Biochemist: The target is an Arcobacteraceae protein containing an RNA polymerase sigma factor 70 region 4 type 2 domain, and the binder is a nanobody of 120 residues.

Target sequence, possibly a single domain: MNFTNSIQKHITKLVGTLKSEEELQEVLKRKFTRKEYKTFIAFEEGKSIDEIKSIVRDDEETIQKHYQTAIKKLNQELFKRELIALSFE

Starting nanobody: QVQLVESGGGLVQAGGSLRLSCAASGFTSDDYFMNWFRRAPGKEREFVAAILWSDGRTFYTDSVQGRFTISRDHAKNTVSLQMNSLRPEDTAVYYCAALVAGSDDPYPYWGQGTRVTVSA

Here is the predicted structure of the unmutated complex.
């Protein structure tokens, strides 16, 4: 799992530099619900829908909604502020 | 009003390929999953594949993994299902369906379906 790449892919406008991989994971664990986190990780790792259904214990519709909610959270301004490190320029 | 129209179904021999298309109109945002479902005669409808319109992330049921590819075309507002290495078990009516964020209804938008027949 590359948290930097996965997060950057989903953010429409990002100002600043992302935190380290470990810090990004910690933010996601804290700010996502458990099901949102499991779903996001599984999708980003390329797991099949049947595997994700087993991991999260929800149907494909609910899993799709978990993933959409995780992506929406990544684009919230307060959430983005938690992801940003100090600027180096 | 959201409208979904499938095309590309037909008769094909086992081992062959077919490409289905779903033309989408009436969406007001990019925040939706486009899905393919299928229903074989006498069976329940089953999930086949999905793509998140906004980022192109894809998902497949295990039985089609590696054989089918779902894709999107932003310019044409279409979603396609490339079906390779077809088997008689893939014979079904294929439906395009959309899941829009915030909807209480499961898959509130459906196409009319396109028939795929795979002969031995």
């Amino acid at each position: 799992m590359n948290f930097t790449n996965s997060i950057q892919k989903h953010i429409t406008k990002l100002v600043g530099t992302l935190k380290s991989e470990e810090e990004l994971q910690e933010v996601l664990k804290r700010k996502f619900t458990r099901k949102e986190y499991k779903t996001f990780i599984a999708f980003e790792e390329g797991k099949s829908i049947d595997e994700i259904k087993s991991i999260v214990r929800d149907d494909e519709e609910t899993i799709q909604k978990h993933y959409q909610t995780a992506i929406k959270k990544l684009n919230q301004e307060l959430f983005k502020r938690e992801l940003i490190a100090l600027s180096f320029e | 009003q959201v409208q979904l129209v499938e095309s590309g179904g037909g008769l094909v021999q086992a081992g062959g390929s077919l490409r289905l298309s779903c033309a989408a109109s009436g969406f007001t945002s990019d925040d939706y999953f486009m899905n393919w479902f299928r229903r074989a005669p006498g069976k329940e409808r089953e999930f086949v594949a999905a793509i998140l319109w906004s980022d192109g992330r894809t998902f497949y049921t295990d039985s089609v993994q590696g054989r089918f590819t779902i894709s999107r075309d932003h310019a044409k507002n279409t979603v396609s299902l490339q079906m390779n290495s077809l088997r008689p078990e893939d014979t079904a009516v294929y439906y395009c369906a959309a899941l829009v964020a915030g909807s209480d209804d499961p898959y509130p938008y459906w196409g009319q379906g396109t028939r795929v027949t795979v002969s031995a």

What is the site like?

Structural biologist: It is mostly helical, with charged, polar and hydrophobic side chains. Every structure and binding outcome here is a computed prediction, and none comes from an assay. Residues are numbered sequentially along each chain, without an antibody scheme. We compare each design with the parent, meaning the best so far.

Biochemist: Does phenylalanine 33 to serine, in CDR1, make the nanobody stick better?

Structural biologist: No, predicted binding worsens. The mutation trades an aromatic ring for a small polar group, but neither this design nor the starting nanobody has a reliable pose, so contacts cannot explain the result.

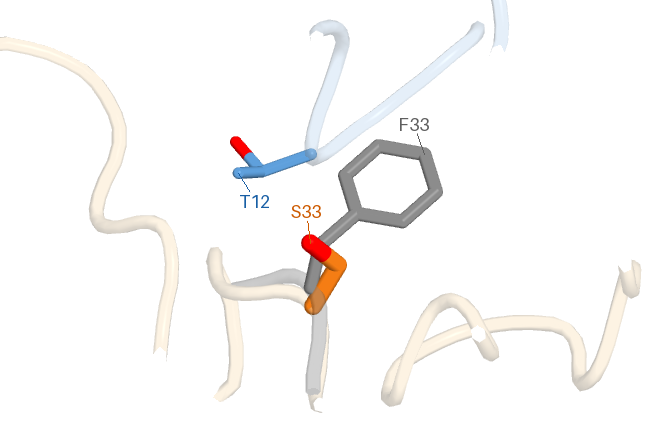
Phenylalanine 33 to serine near target Thr12, with the old side chain gray, the new one orange and target residues blue. These views use one predicted model apiece and draw its polar contacts as dashes; the text goes by what most predictions agree on, which may be fewer bonds.

Biochemist: Would phenylalanine 33 to isoleucine with asparagine 35 to threonine, both in CDR1, change binding?

Structural biologist: Yes, it is predicted to weaken. Isoleucine keeps position 33 hydrophobic, though without a ring. The pose remains uncertain, and neither mutation can be blamed alone.

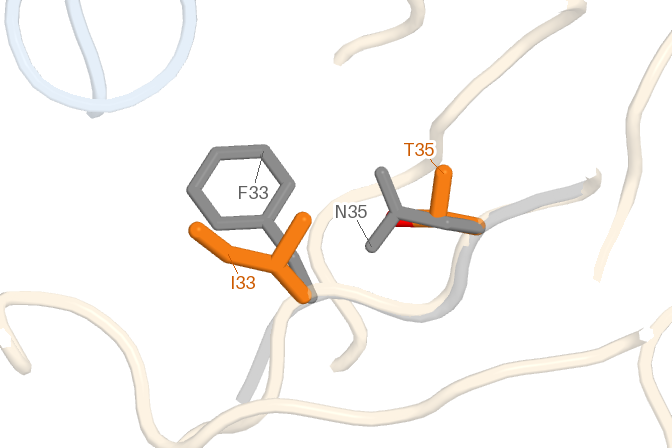
Phenylalanine 33 to isoleucine and asparagine 35 to threonine, with no target residue close enough to draw.

Biochemist: Is leucine 52 to isoleucine, in CDR2, bad news for binding?

Structural biologist: No, the prediction is about neutral, and the parent stays. The side chain branches differently but keeps its size and hydrophobicity. There are no dependable contacts to compare.

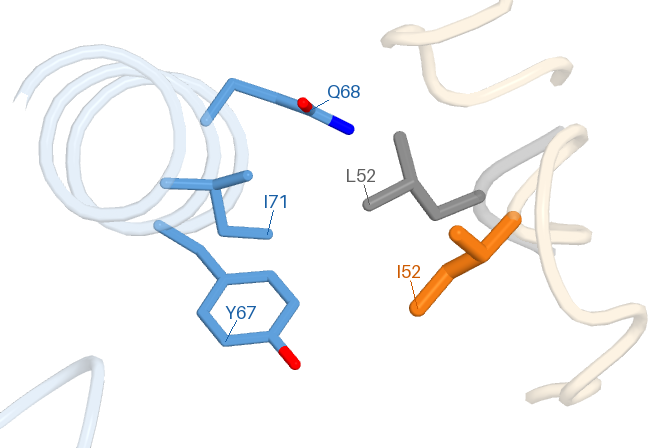
Leucine 52 to isoleucine, with target Tyr67, Gln68 and Ile71.

Biochemist: Is the nanobody a worse binder after asparagine 35 to tyrosine?

Structural biologist: Yes, it is expected to bind worse. A bulky ring may fit poorly in place of a small amide, although without a settled pose that is a guess.

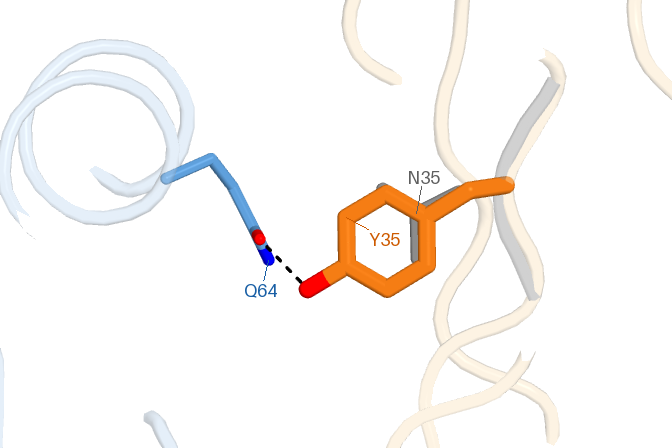
Asparagine 35 to tyrosine, with target Gln64.

Biochemist: Does asparagine 35 to threonine improve binding when paired with proline 108 to phenylalanine, in CDR3?

Structural biologist: Yes, predicted binding improves, and this becomes the parent. A credible pose emerges, with binder Thr35 hydrogen bonding to target Gln64 and binder Phe108 resting against target Glu61 and Lys65. Those charged residues have hydrocarbon stems that a ring can cover, but the two mutations arrive together, so neither gets sole credit.

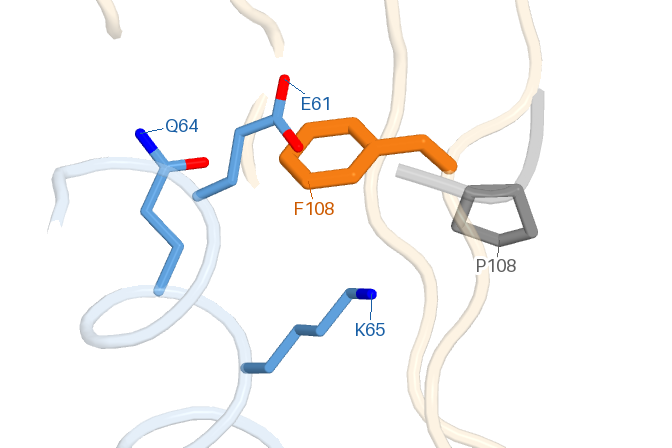
Proline 108 to phenylalanine, with target Glu61, Gln64 and Lys65.

Biochemist: Would threonine 35 to histidine, with alanine 101 to leucine in CDR3, make any difference?

Structural biologist: Yes, modelled binding is far weaker. In the parent, Thr35 bonds to target Gln64 and Ala101 just grazes target Lys72. With both enlarged, no reliable pose remains. Crowding at either position could be responsible.

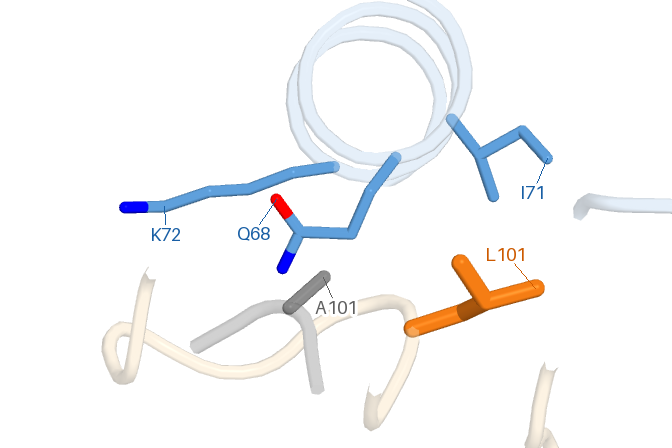
Alanine 101 to leucine, with target Gln68, Ile71 and Lys72.

Biochemist: Is threonine 35 to alanine, with phenylalanine 59 to tyrosine in CDR2, bad news?

Structural biologist: Yes, predicted binding suffers greatly, and the pose becomes uncertain. Alanine cannot keep the side-chain hydrogen bond to target Gln64, while tyrosine adds a hydroxyl to a ring that lies against the target's hydrophobic Phe43 and Ile49. Either could be costly.

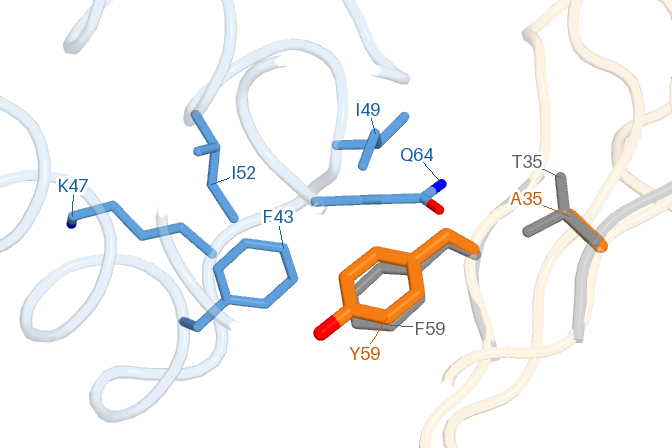
Phenylalanine 59 to tyrosine and threonine 35 to alanine, with target Phe43, Lys47, Ile49, Ile52 and Gln64.

Biochemist: Does aspartate 31 to leucine, in CDR1, give a worse binder than the parent?

Structural biologist: No, it is predicted to bind far better and becomes the parent. Oddly, Asp31 touches target Ile71, whereas Leu31 has no persistent contact. Elsewhere, binder Tyr32, Phe37 and Pro106 gain packing against target Gln68, Glu60 and Lys65, respectively, while binder Leu99 leaves target Gln68. Removing a charge beside a hydrophobic residue may let the interface settle differently, so the benefit looks indirect.

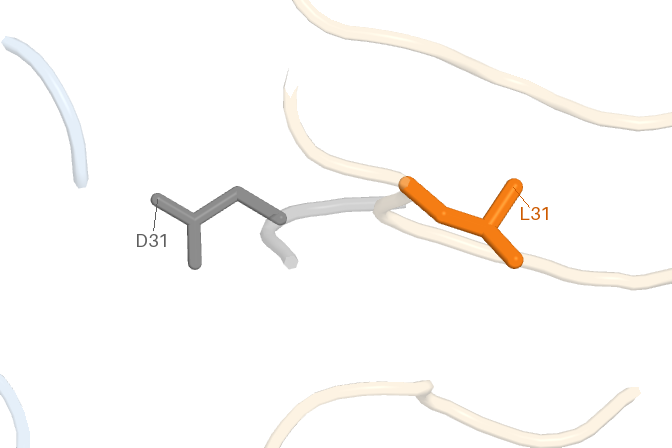
Aspartate 31 to leucine, with no target residue near enough to draw.

Biochemist: Would aspartate 105 to glycine, in CDR3, alter binding?

Structural biologist: Yes, computed binding is much weaker, with no trustworthy pose. Asp105 has no stable target contact in the parent, so contacts do not explain this. Glycine might make the loop too flexible.

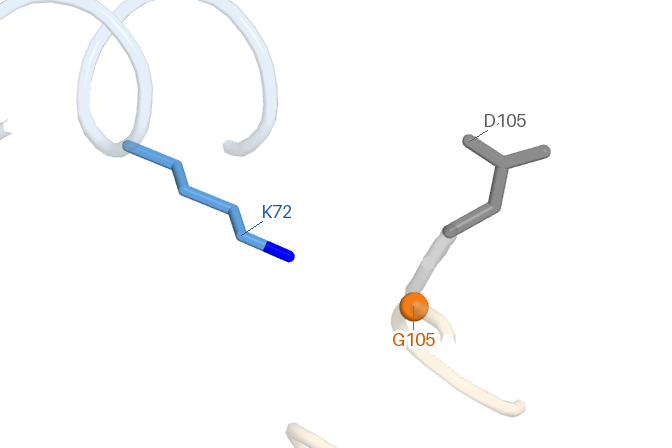
Aspartate 105 to glycine, with target Lys72.

Biochemist: Does binding suffer from threonine 35 to tryptophan with phenylalanine 108 to asparagine?

Structural biologist: Yes, severely in the prediction, and the nanobody cannot be reliably placed. Tryptophan may be too large where Thr35 bonds to target Gln64, and asparagine removes the ring covering target Glu61, Gln64 and Lys65. Their effects cannot be separated here.

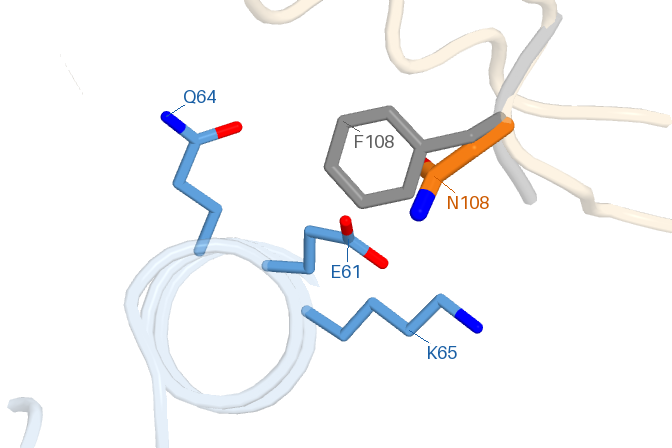
Phenylalanine 108 to asparagine, with target Glu61, Gln64 and Lys65.

Biochemist: Is the nanobody worse after leucine 99 to isoleucine, in CDR3?

Structural biologist: Yes, it is expected to bind far worse. Leu99 sits against target Gln64 and Lys65, whereas Ile99 meets Gln64 and Gln68. Binder Tyr32 gains target Ile71, but the framework's Phe37 and Trp110 lose target Glu60 and Glu61, respectively. Branching nearer the backbone may disturb the surrounding fit.

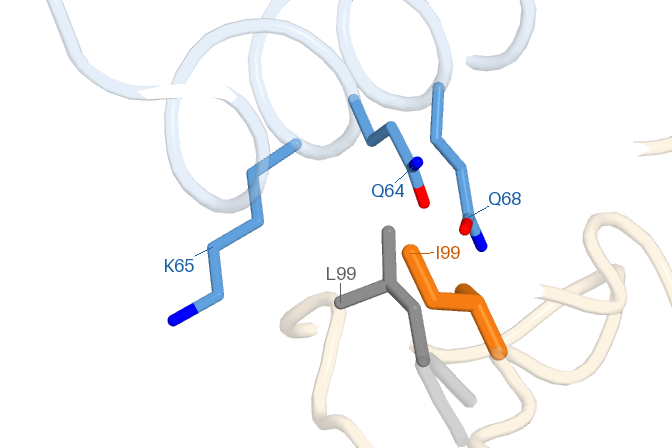
Leucine 99 to isoleucine, with target Gln64, Lys65 and Gln68.

Biochemist: Does it stick better with tyrosine 32 to arginine in CDR1 and arginine 57 to histidine in CDR2?

Structural biologist: No, predicted binding is far worse, with no settled pose. The parent's Tyr32 lies against target Gln68. Its Arg57 makes a salt bridge with target Glu44 and a hydrogen bond to target Tyr67, despite the target's positive Lys9 nearby. Histidine, shorter and mostly neutral, probably cannot do the same, though losing the tyrosine may also matter.

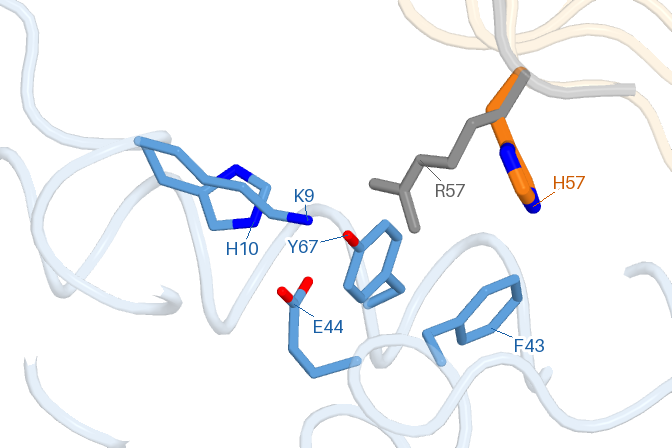
Arginine 57 to histidine, with target Lys9, His10, Phe43, Glu44 and Tyr67.

Biochemist: Would phenylalanine 108 to lysine bind any differently from the parent?

Structural biologist: Yes, far more weakly, as modelled. The ring's packing against target Glu61, Gln64 and Lys65 disappears, and lysine finds no lasting partner. Binder Leu99 loses target Gln64, and binder Ser103 and Asp104 lose backbone hydrogen bonds to target Lys72. New hydrogen bonds from binder Thr61 and Asp62 to target Asp50 and Ser48 apparently do not compensate.

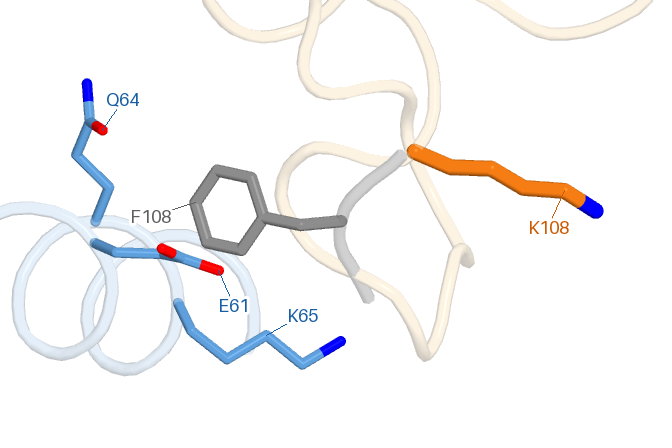
Phenylalanine 108 to lysine, with target Glu61, Gln64 and Lys65.

Biochemist: Is phenylalanine 108 to aspartate bad news?

Structural biologist: Yes, predicted binding falls sharply, leaving no dependable pose. Since both charges fare badly here, the target's Glu61, Gln64 and Lys65 probably favor a broad nonpolar surface over a charged partner.

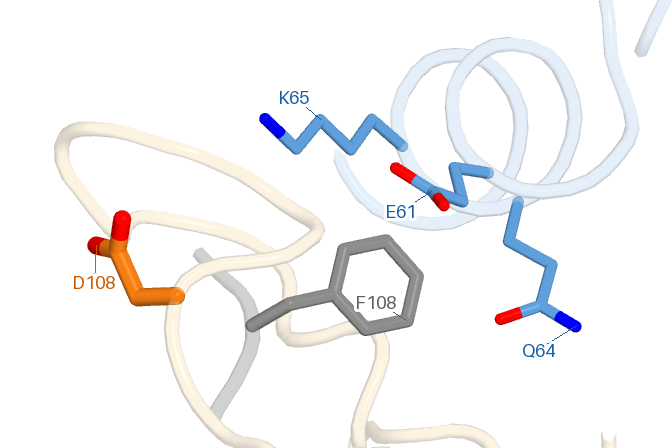
Phenylalanine 108 to aspartate, with target Glu61, Gln64 and Lys65.

Biochemist: Does leucine 52 to threonine make a poorer binder?

Structural biologist: Yes, a far poorer one by prediction, with an uncertain pose. Leu52 leans on target Tyr67, and the shorter, more polar threonine probably covers that ring less well.

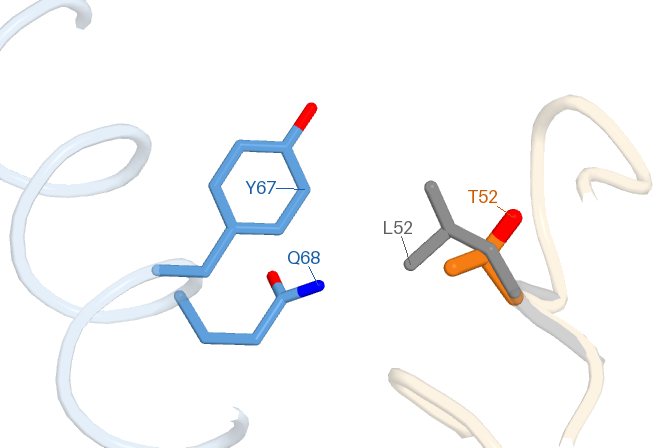
Leucine 52 to threonine, with target Tyr67 and Gln68.

Biochemist: Does threonine 35 to asparagine help it stick?

Structural biologist: Yes, restoring the starting residue improves predicted binding, and this becomes the parent. Both residues hydrogen bond to target Gln64, and binder Phe37 loses its contact with target Glu60, so the contacts do not explain the gain. The amide may offer better bonding geometry.

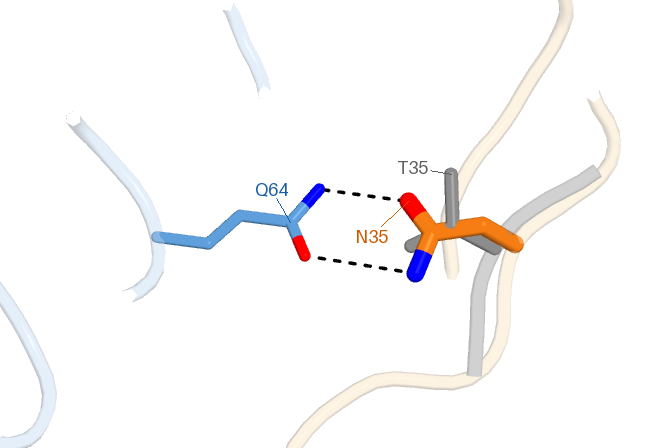
Threonine 35 to asparagine, with target Gln64.

Biochemist: Would leucine 99 to tyrosine change binding?

Structural biologist: Yes, it is computed to be far weaker. Tyr99 keeps target Gln64 and Lys65 and adds Gln68. However, binder Phe37 loses target Glu61, binder Arg57 loses a hydrogen bond to the backbone of target Phe43, and binder Asp104 loses its backbone bond to target Lys72. The larger ring may push other parts of the interface apart.

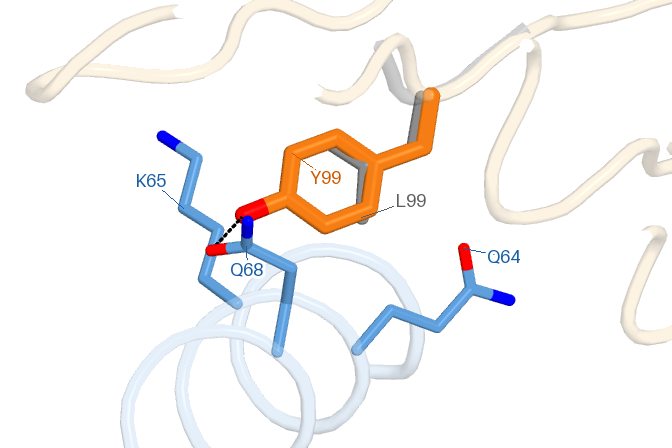
Leucine 99 to tyrosine, with target Gln64, Lys65 and Gln68.

Biochemist: Is aspartate 104 to serine, in CDR3, bad for binding?

Structural biologist: No, predicted binding is about the same, and the parent stays. Either residue bonds to target Lys72 through its backbone, which probably explains why this side-chain swap matters little.

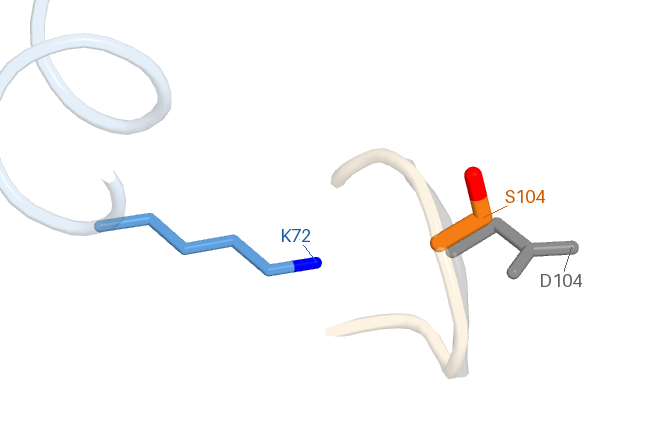
Aspartate 104 to serine, with target Lys72.

Biochemist: Which design is best overall?

Structural biologist: The one carrying aspartate 31 to leucine and proline 108 to phenylalanine, with Asn35 restored. It is predicted to bind far better than the start, with moderate confidence in its interface.

Its sequence is: QVQLVESGGGLVQAGGSLRLSCAASGFTSDLYFMNWFRRAPGKEREFVAAILWSDGRTFYTDSVQGRFTISRDHAKNTVSLQMNSLRPEDTAVYYCAALVAGSDDPYFYWGQGTRVTVSA

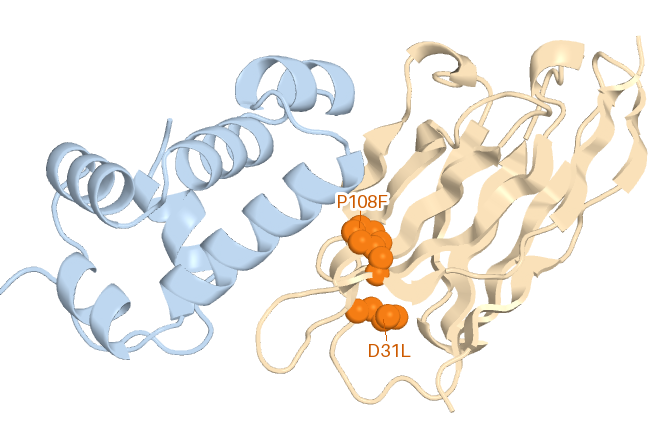
The whole final complex, with the target pale blue, the binder pale orange and side chains that differ from the start as orange spheres.

Biochemist: So what does this target want from a binder?

Structural biologist: The predictions favor closely fitted aromatic and hydrophobic side chains, even over polar parts of its helices. Binder Phe108 and Leu99 cover target Gln64 and Lys65. Binder Phe33 spans target Phe43, Gln64, Tyr67 and Gln68, while binder Leu52 meets target Tyr67 and binder Phe59 meets target Phe43 and Ile49. The framework joins in, with Phe37 and Trp110 against target Glu61 and Arg45 forming a salt bridge to it.

For polar contacts, the predictions favor the binder's small amide Asn35 facing target Gln64, its long Arg57 reaching target Tyr67 and the Phe43 backbone, and its backbone at 104 bonding to target Lys72. They also prefer leucine to aspartate at binder position 31, and aspartate to glycine at 105, although neither preferred residue holds a steady contact. They argue against a charge at 108, a small polar residue at 33 or 52, bulk at 35, and a larger or differently branched side chain at 99.